The starting design is a nanobody of 124 residues, set against a pyridoxamine 5'-phosphate oxidase family protein from Amycolatopsis.

Target sequence: MPTRTLSHGECVRLIRSPQRFRPVLASIDGQDPVSLTCFVRDDGDLLVPAGADRALVRRAAGRTVTITVTQRNLHAPGGWTVTGIGLARPLAAAERPRGISADFGLGLRVEIARLTGAVEEG

Starting nanobody: QVQLQESGGGLEQAGDSLRLSCAASGLISSNDDAGWFRQAPGKEREFVAYIIWIGGVTYYTNSVKGRFTISRDNAKNTVYLQMNSLKPEDTAVYYCARITRNPTSLRPESFDYWGQGTQVTVSS

Backbone model:
């Protein structure tokens, strides 16, 4: 099955669609990765609600985060994986997403510096 | 069903290299993520390395970074762990594992299929 490397813009489009609130595998400051449920902004940045893992979220502020999002095709082979690196910082109140029931108070924004990815078309 | 079989374990001296293999048989998709875990005597099973099914994306626990490399050969349905610069603290039973969905964590309970383990012993 041929694979194709994805541009940054293609990666942003993939990770924010169709669901913007999705699980993301995250490695904070090079530590063992954990899964965090994140809201994906139009620009590709991630917003992490405080309720996920409060201790981990609090320690992540100011640190480098590596993220991975993967999607497998339903009922067919193939899919895609996107990997990124960014910097976590406290989420400002004005940045809280509208229409999402999760509590983003004391949450984080991961400012994405770069996304790369791969896709395998079935 | 799906069966995983590790091989390649043995007795090595510190500084040596060793390659572990994990062959999968049965009805299994090449879309599985794969991982290696290890368990030293008296300790809990710990994460070592993880490889995503596509894109060459890998994760390692800090103590093995730069020394261990996880890889996969989808044609042979086999996952490898190349272990270089072995240390006595690498002594453990090494287990391979597969997961068919996005993991909620890289803890052992997230993985669907496990091998029976292969012993690696590193003497000083």
């Amino acid at each position: 099955m041929p694979t194709r490397t994805l541009s940054h813009g293609e990666c942003v489009r993939l990770i924010r669609s169709p669901q913007r609130f999705r699980p993301v595998l995250a490695s904070i400051d090079g530590q063992d990765p954990v899964s965090l449920t994140c809201f994906v902004r139009d620009d590709g940045d991630l917003l992490v609600p405080a309720g996920a893992d409060r201790a981990l979220v609090r320690r992540a502020a100011g640190r480098t985060v590596t993220i991975t999002v993967t999607q497998r095709n339903l009922h067919a082979p193939g899919g895609w994986t996107v990997t990124g690196i960014g910097l976590a910082r406290p989420l400002a109140a004005a940045e809280r997403p509208r229409g999402i029931s999760a509590d983003f108070g004391l949450g984080l924004r991961v400012e994405i510096a770069r996304l790369t990815g791969a896709v395998e078309e079935g | 069903q799906v069966q995983l079989q590790e091989s390649g374990g043995g007795l090595e001296q510190a500084g040596d290299s060793l390659r572990l293999s994990c062959a999968a048989s049965g009805l299994i998709s090449s879309n599985d993520d794969a991982g290696w875990f290890r368990q030293a005597p008296g300790k809990e099973r710990e994460f070592v390395a993880y490889i995503i099914w596509i894109g060459g994306v890998t994760y390692y626990t800090n103590s093995v970074k730069g020394r261990f490399t996880i890889s996969r050969d989808n044609a042979k349905n086999t996952v490898y762990l190349q272990m270089n610069s072995l240390k006595p603290e690498d002594t453990a039973v090494y287990y391979c594992a597969r997961i068919t969905r996005n993991p909620t964590s890289l803890r052992p309970e997230s993985f669907d299929y496990w091998g029976q383990g292969t012993q690696v012993t590193v003497s000083s």

Numbering is sequential along each chain and follows no antibody scheme. All structures are computed, and every statement about binding rests on prediction, not measurement.

The nanobody's CDR2 lies across the target's strands. Its Ile54 rests against target Thr3, Thr81, Ala118, Val119 and Glu120, while Trp53 and Tyr59 hydrogen-bond to target Thr70 and Thr68, respectively. Asn31 and Asp33 of CDR1 and Asn102 of CDR3 gather around target Arg72, and framework residues meet the target loop from Gly30 to Pro33. Each candidate is built from and compared with the reference, the best design so far.

With glycine in place of Ile54 in CDR2, predicted affinity decreases. Glycine has no side chain to cover the target patch around Thr81 and Ala118, and the nanobody can no longer be placed reliably. Lost nonpolar packing is the likely cause.

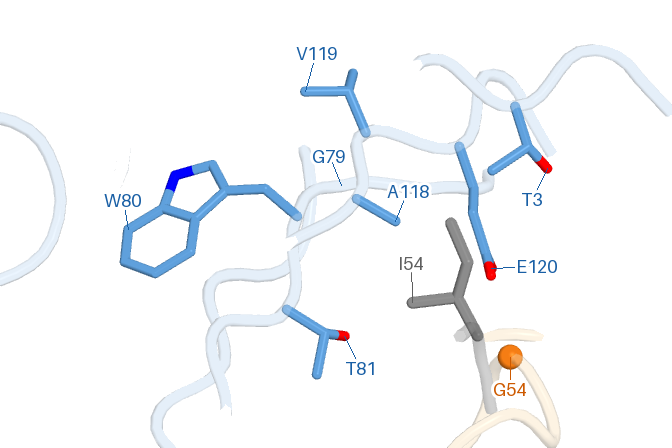
Glycine in place of Ile54, with the old side chain gray, the new residue orange and target residues, including Thr81 and Ala118, blue. Dashes in these pictures mark polar contacts in a single prediction; only those that persist from model to model count as bonds in the text.

Valine in place of Ile54 also decreases predicted affinity. Valine keeps isoleucine's branching but is one carbon smaller, so it may fall short of the same patch. The modelled complex is too uncertain to confirm this.

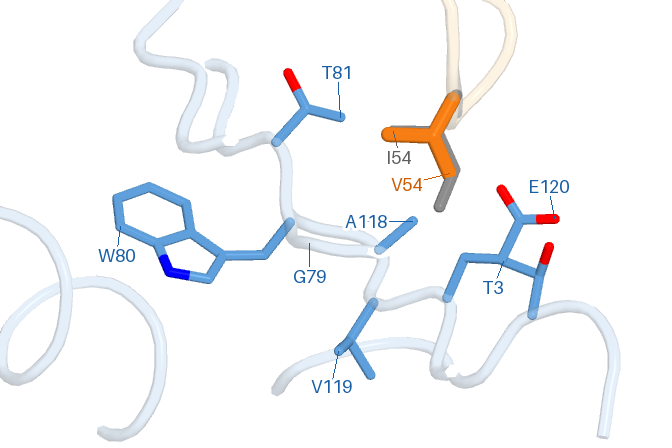
Valine in place of Ile54, near target Thr81, Ala118 and Val119.

The next candidate has aspartate in place of Tyr59 in CDR2, and predicted affinity decreases. The tyrosine spreads over target Leu25, Ser27, Pro33, Thr66 and Thr68 and hydrogen-bonds to the last. A short, charged side chain probably cannot replace that broad ring, and no dependable binding arrangement emerges.

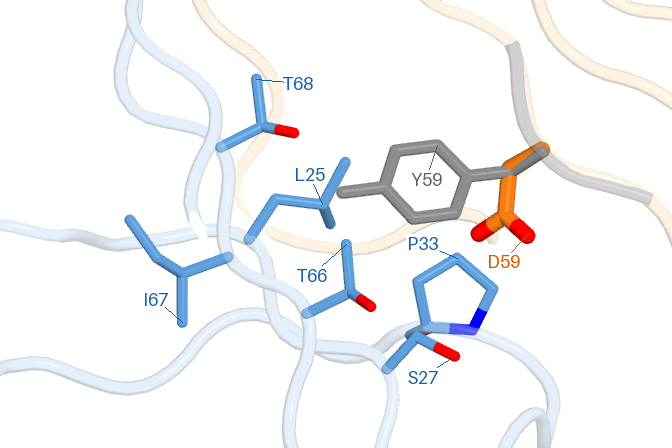
Aspartate in place of Tyr59, overlaid on the earlier pose beside target Leu25, Pro33 and Thr68.

In CDR3, leucine in place of Arg101 decreases predicted affinity. The arginine only grazes target Arg72, yet without it the nanobody's position becomes uncertain. Direct contacts do not explain the loss.

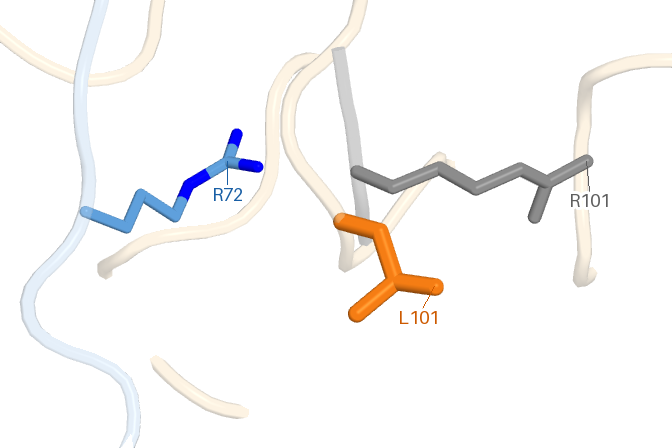
Leucine in place of Arg101, beside target Arg72.

Predicted affinity decreases with valine in place of Gly55 in CDR2. The glycine makes only glancing contact with target Ala118, and the candidate has no trustworthy placement. Valine may crowd the site or resist a backbone turn that glycine allows.

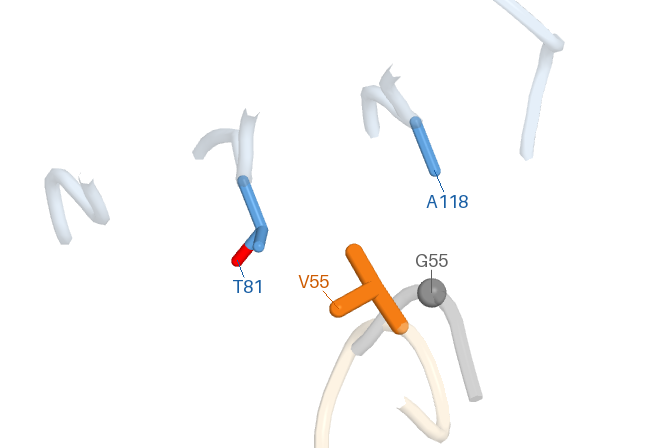
Valine in place of Gly55, overlaid on the earlier pose near target Thr81 and Ala118.

With proline in place of Thr104 in CDR3, predicted affinity increases greatly. Threonine merely brushes target Ser35, whereas proline sits against Leu25 and Thr70. The binder's Asn102 also rearranges, trading its hydrogen bonds to the Thr70 backbone and Arg72 side chain for one to the Arg72 backbone, with packing against Gln71 and Arg72. Proline plausibly both supplies a compact nonpolar surface and steadies the loop. This candidate becomes the reference.

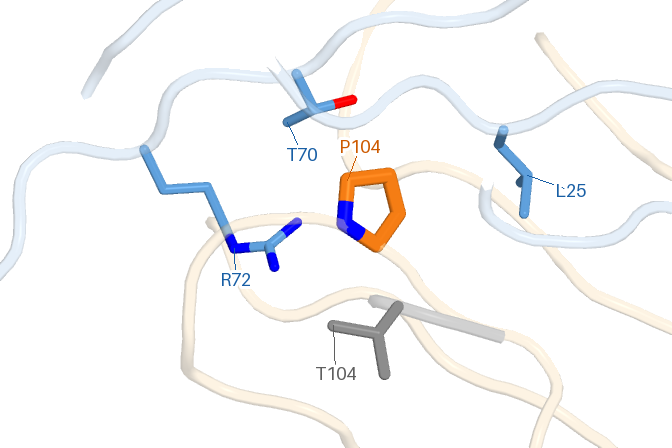
Proline in place of Thr104, with the old binder overlaid on the new pose near target Leu25, Thr70 and Arg72.

Aspartate in place of Asn102 in CDR3 sharply decreases predicted affinity. An acid might seem suited to target Arg72, but the asparagine bonds to that residue's backbone, and aspartate lacks the amide's hydrogen-bond donor. This may be why the prediction settles on no clear complex.

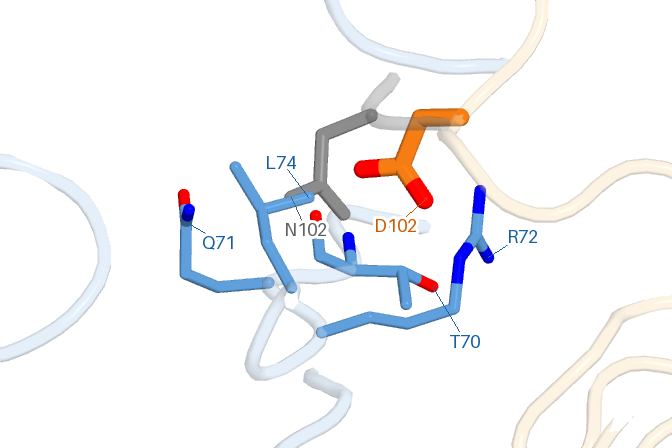
Aspartate in place of Asn102, overlaid on the earlier pose beside target Gln71 and Arg72.

Isoleucine in place of Asn102 likewise brings a large decrease in predicted affinity. Its side chain cannot hydrogen-bond at all, and the docking is again doubtful. Together, the two mutations suggest that a neutral amide suits the spot beside target Gln71 and Arg72.

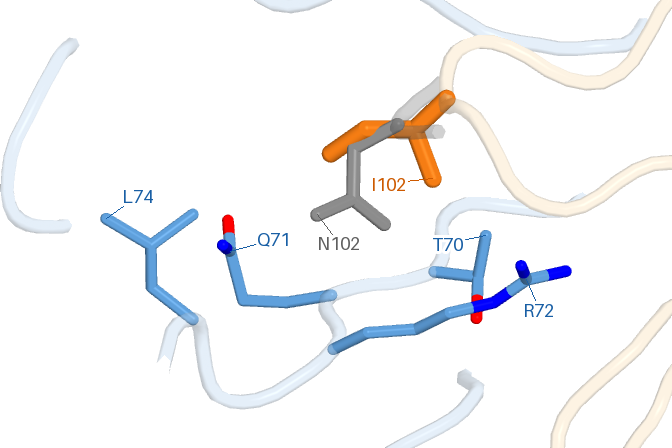
Isoleucine in place of Asn102, beside target Gln71 and Arg72.

Back in CDR2, leucine in place of Ile54 increases predicted affinity. Leucine keeps the contacts with target Ala118, Val119 and Glu120, exchanges packing on Thr3 and Thr81 for Trp80, and hydrogen-bonds through its own backbone to Thr81. The two side chains are isomers, so moving the branch away from the backbone probably improves the fit. Leu54 joins Pro104 in the reference.

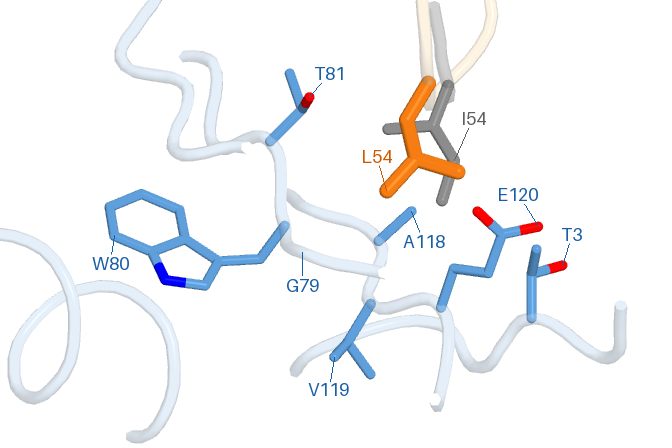
Leucine in place of Ile54, among target Trp80, Thr81, Ala118, Val119 and Glu120.

With aspartate in place of Thr100 in CDR3, predicted affinity decreases steeply. Threonine scarcely reaches target Arg72, and the candidate yields no credible complex in which to look for a salt bridge. The contacts leave the cause open.

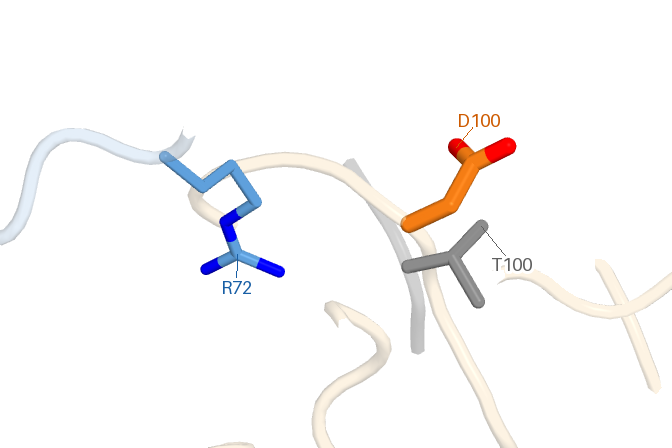
Aspartate in place of Thr100, beside target Arg72.

Tyrosine in place of Pro104 in CDR3 greatly decreases predicted affinity. Tyrosine still meets target Leu25 and Thr70, but the binder's Asn102 loses its packing on Arg72 and its bond to that backbone. Proline's value therefore seems to lie partly in shaping the loop for a neighbour.

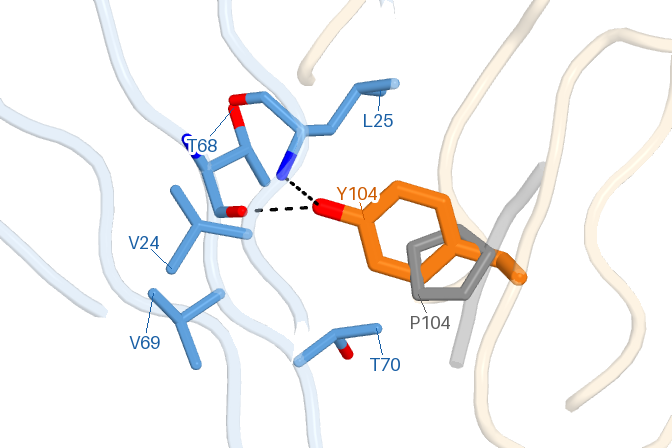
Tyrosine in place of Pro104, near target Leu25 and Thr70.

For phenylalanine in place of Leu54 in CDR2, predicted affinity decreases. The ring keeps target Ala118, Val119 and Glu120 and reaches Thr3, but the Trp80 contact and the backbone bond to Thr81 disappear. A new contact between binder Leu106 and target Leu25 does not compensate. The patch appears to reward shape over bulk.

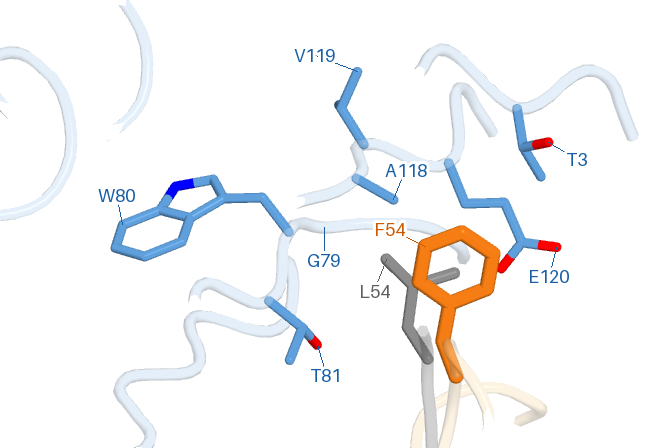
Phenylalanine in place of Leu54, near target Thr3, Trp80, Thr81 and Val119.

Glycine in place of Leu54 produces a large decrease in predicted affinity. No side chain remains to meet target Trp80 or the stretch from Ala118 to Glu120, and the binding geometry is unresolved. This echoes the earlier glycine at this position.

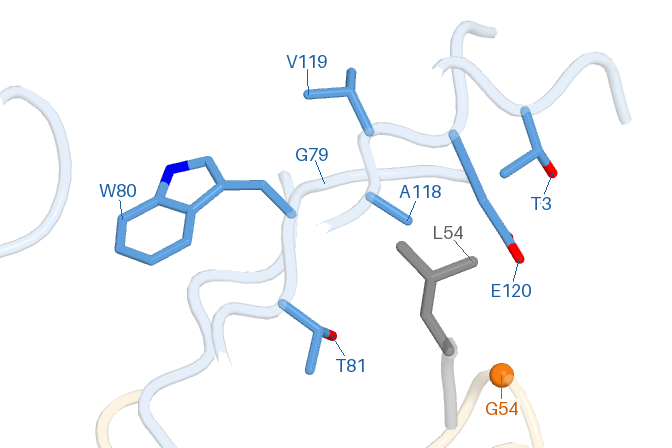
Glycine in place of Leu54, near target Trp80, Ala118 and Glu120.

In CDR1, phenylalanine in place of Asp33 decreases predicted affinity markedly. Aspartate forms a salt bridge with target Arg72, which a bulky, uncharged ring cannot reproduce. The candidate finds no convincing position, suggesting that the charge pair is an anchor.

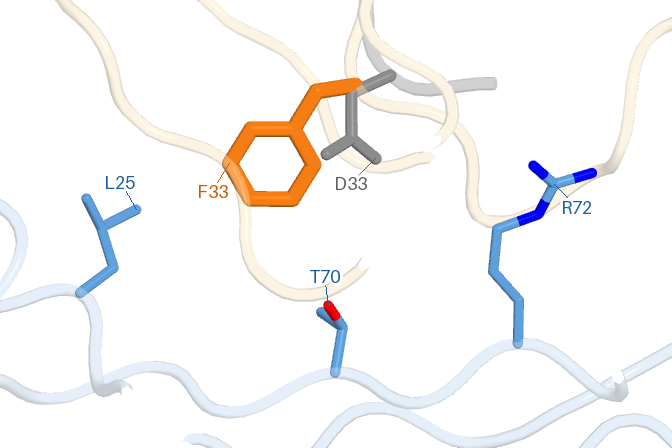
Phenylalanine in place of Asp33, near target Leu25, Thr70 and Arg72.

With leucine in place of Trp53 in CDR2, predicted affinity decreases sharply. Tryptophan hydrogen-bonds to target Thr70 and lies against Arg72, Gly78, Gly79 and Glu120. Glycines leave backbone exposed for a flat ring to cover. Leucine offers neither that ring nor a side-chain donor, which may explain why its complex is poorly defined.

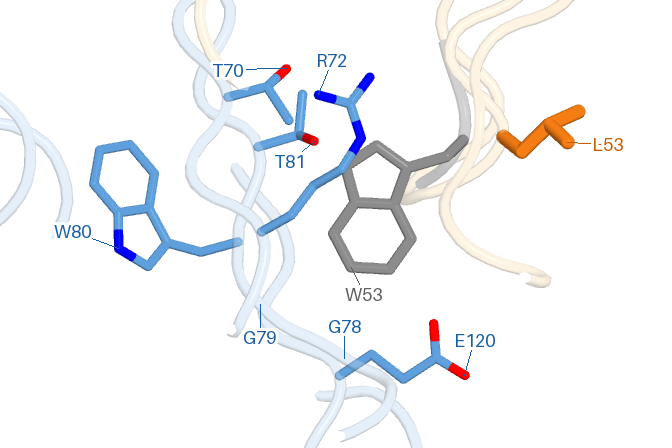
Leucine in place of Trp53, near target Thr70, Arg72, Gly78 and Gly79.

Lysine in place of Arg101 in CDR3 leaves predicted affinity essentially unchanged. In the current reference, this position hydrogen-bonds to target Arg72 through its backbone, and lysine does the same. Given the earlier leucine result, a long, positive side chain may be what matters. The reference keeps arginine.

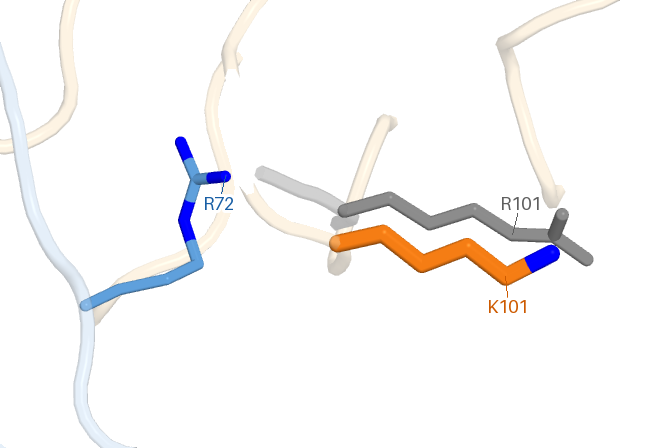
Lysine in place of Arg101, beside target Arg72.

Glycine in place of Ser105 in CDR3 increases predicted affinity greatly. Serine has no consistent contact with the target, and glycine only skims Leu25 and Ser35. The gains lie elsewhere: binder Tyr59 adds a hydrogen bond to the target's Leu25 backbone and packs against Ala26, while binder Leu54 settles onto Thr81. Framework Thr61 loses its bond to target Asp32. A smaller, more flexible residue may let the whole nanobody seat more closely, and Gly105 is carried forward.

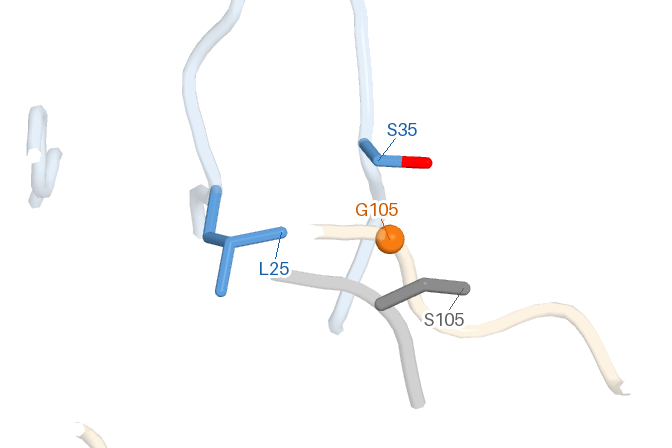
Glycine in place of Ser105, near target Leu25 and Ser35.

With valine in place of Pro103 in CDR3, predicted affinity decreases greatly. Both residues touch target Pro23, but Asn31 in CDR1 loses hydrogen bonds to the backbones of target Asn73, Ala76 and Gly78. New contacts from binder Ile52, Thr61 and Asn62 to target Thr81, Asp32 and Gln31, respectively, do not offset this. Proline's rigidity may help hold the neighbouring CDR1 against the target.

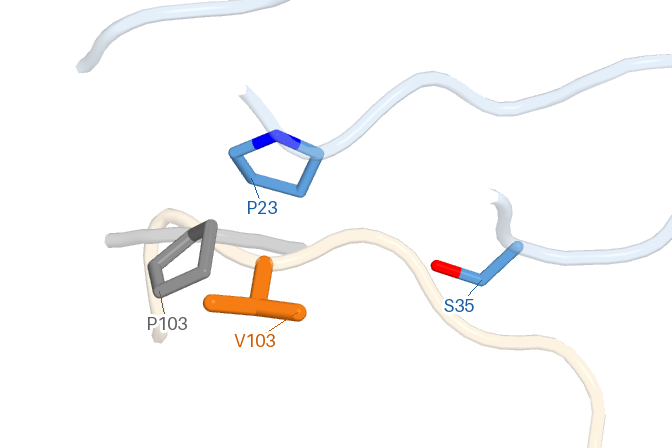
Valine in place of Pro103, near target Pro23 and Ser35.

The best design overall carries leucine in place of Ile54, proline in place of Thr104 and glycine in place of Ser105. Its predicted affinity is far above that of the start, and its interface is modelled with confidence.

Final nanobody: QVQLQESGGGLEQAGDSLRLSCAASGLISSNDDAGWFRQAPGKEREFVAYIIWLGGVTYYTNSVKGRFTISRDNAKNTVYLQMNSLKPEDTAVYYCARITRNPPGLRPESFDYWGQGTQVTVSS

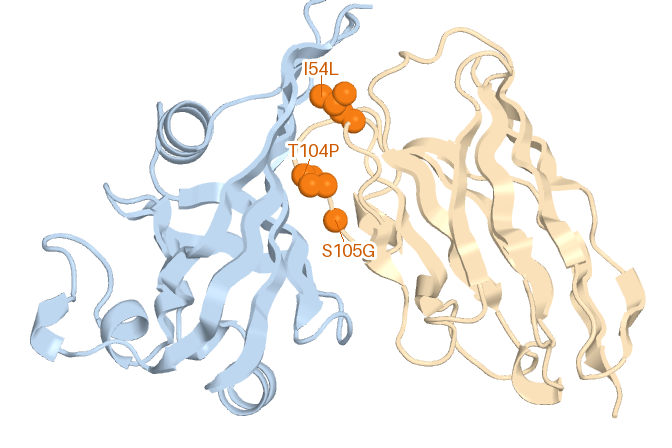
The final complex, with the target pale blue, the binder pale orange and the side chains that differ from the start as orange spheres.

Against this target, the predictions favor a CDR2 that covers the strands with aromatic, hydrogen-bonding side chains at Trp53 and Tyr59. Position 54 does best with leucine, as smaller residues and phenylalanine fall behind. Around target Arg72, the predictions favor an acid at binder position 33, a neutral amide at 102 and arginine or lysine at 101, with Asn31 bonding to the adjoining target loop. In CDR3 they favor Pro103, Pro104 and Gly105, apparently as much for positioning other residues as for their own contacts. They argue against extra acids at 100 or 102, valine at 55, and hydrophobic replacements for the polar residues around Arg72.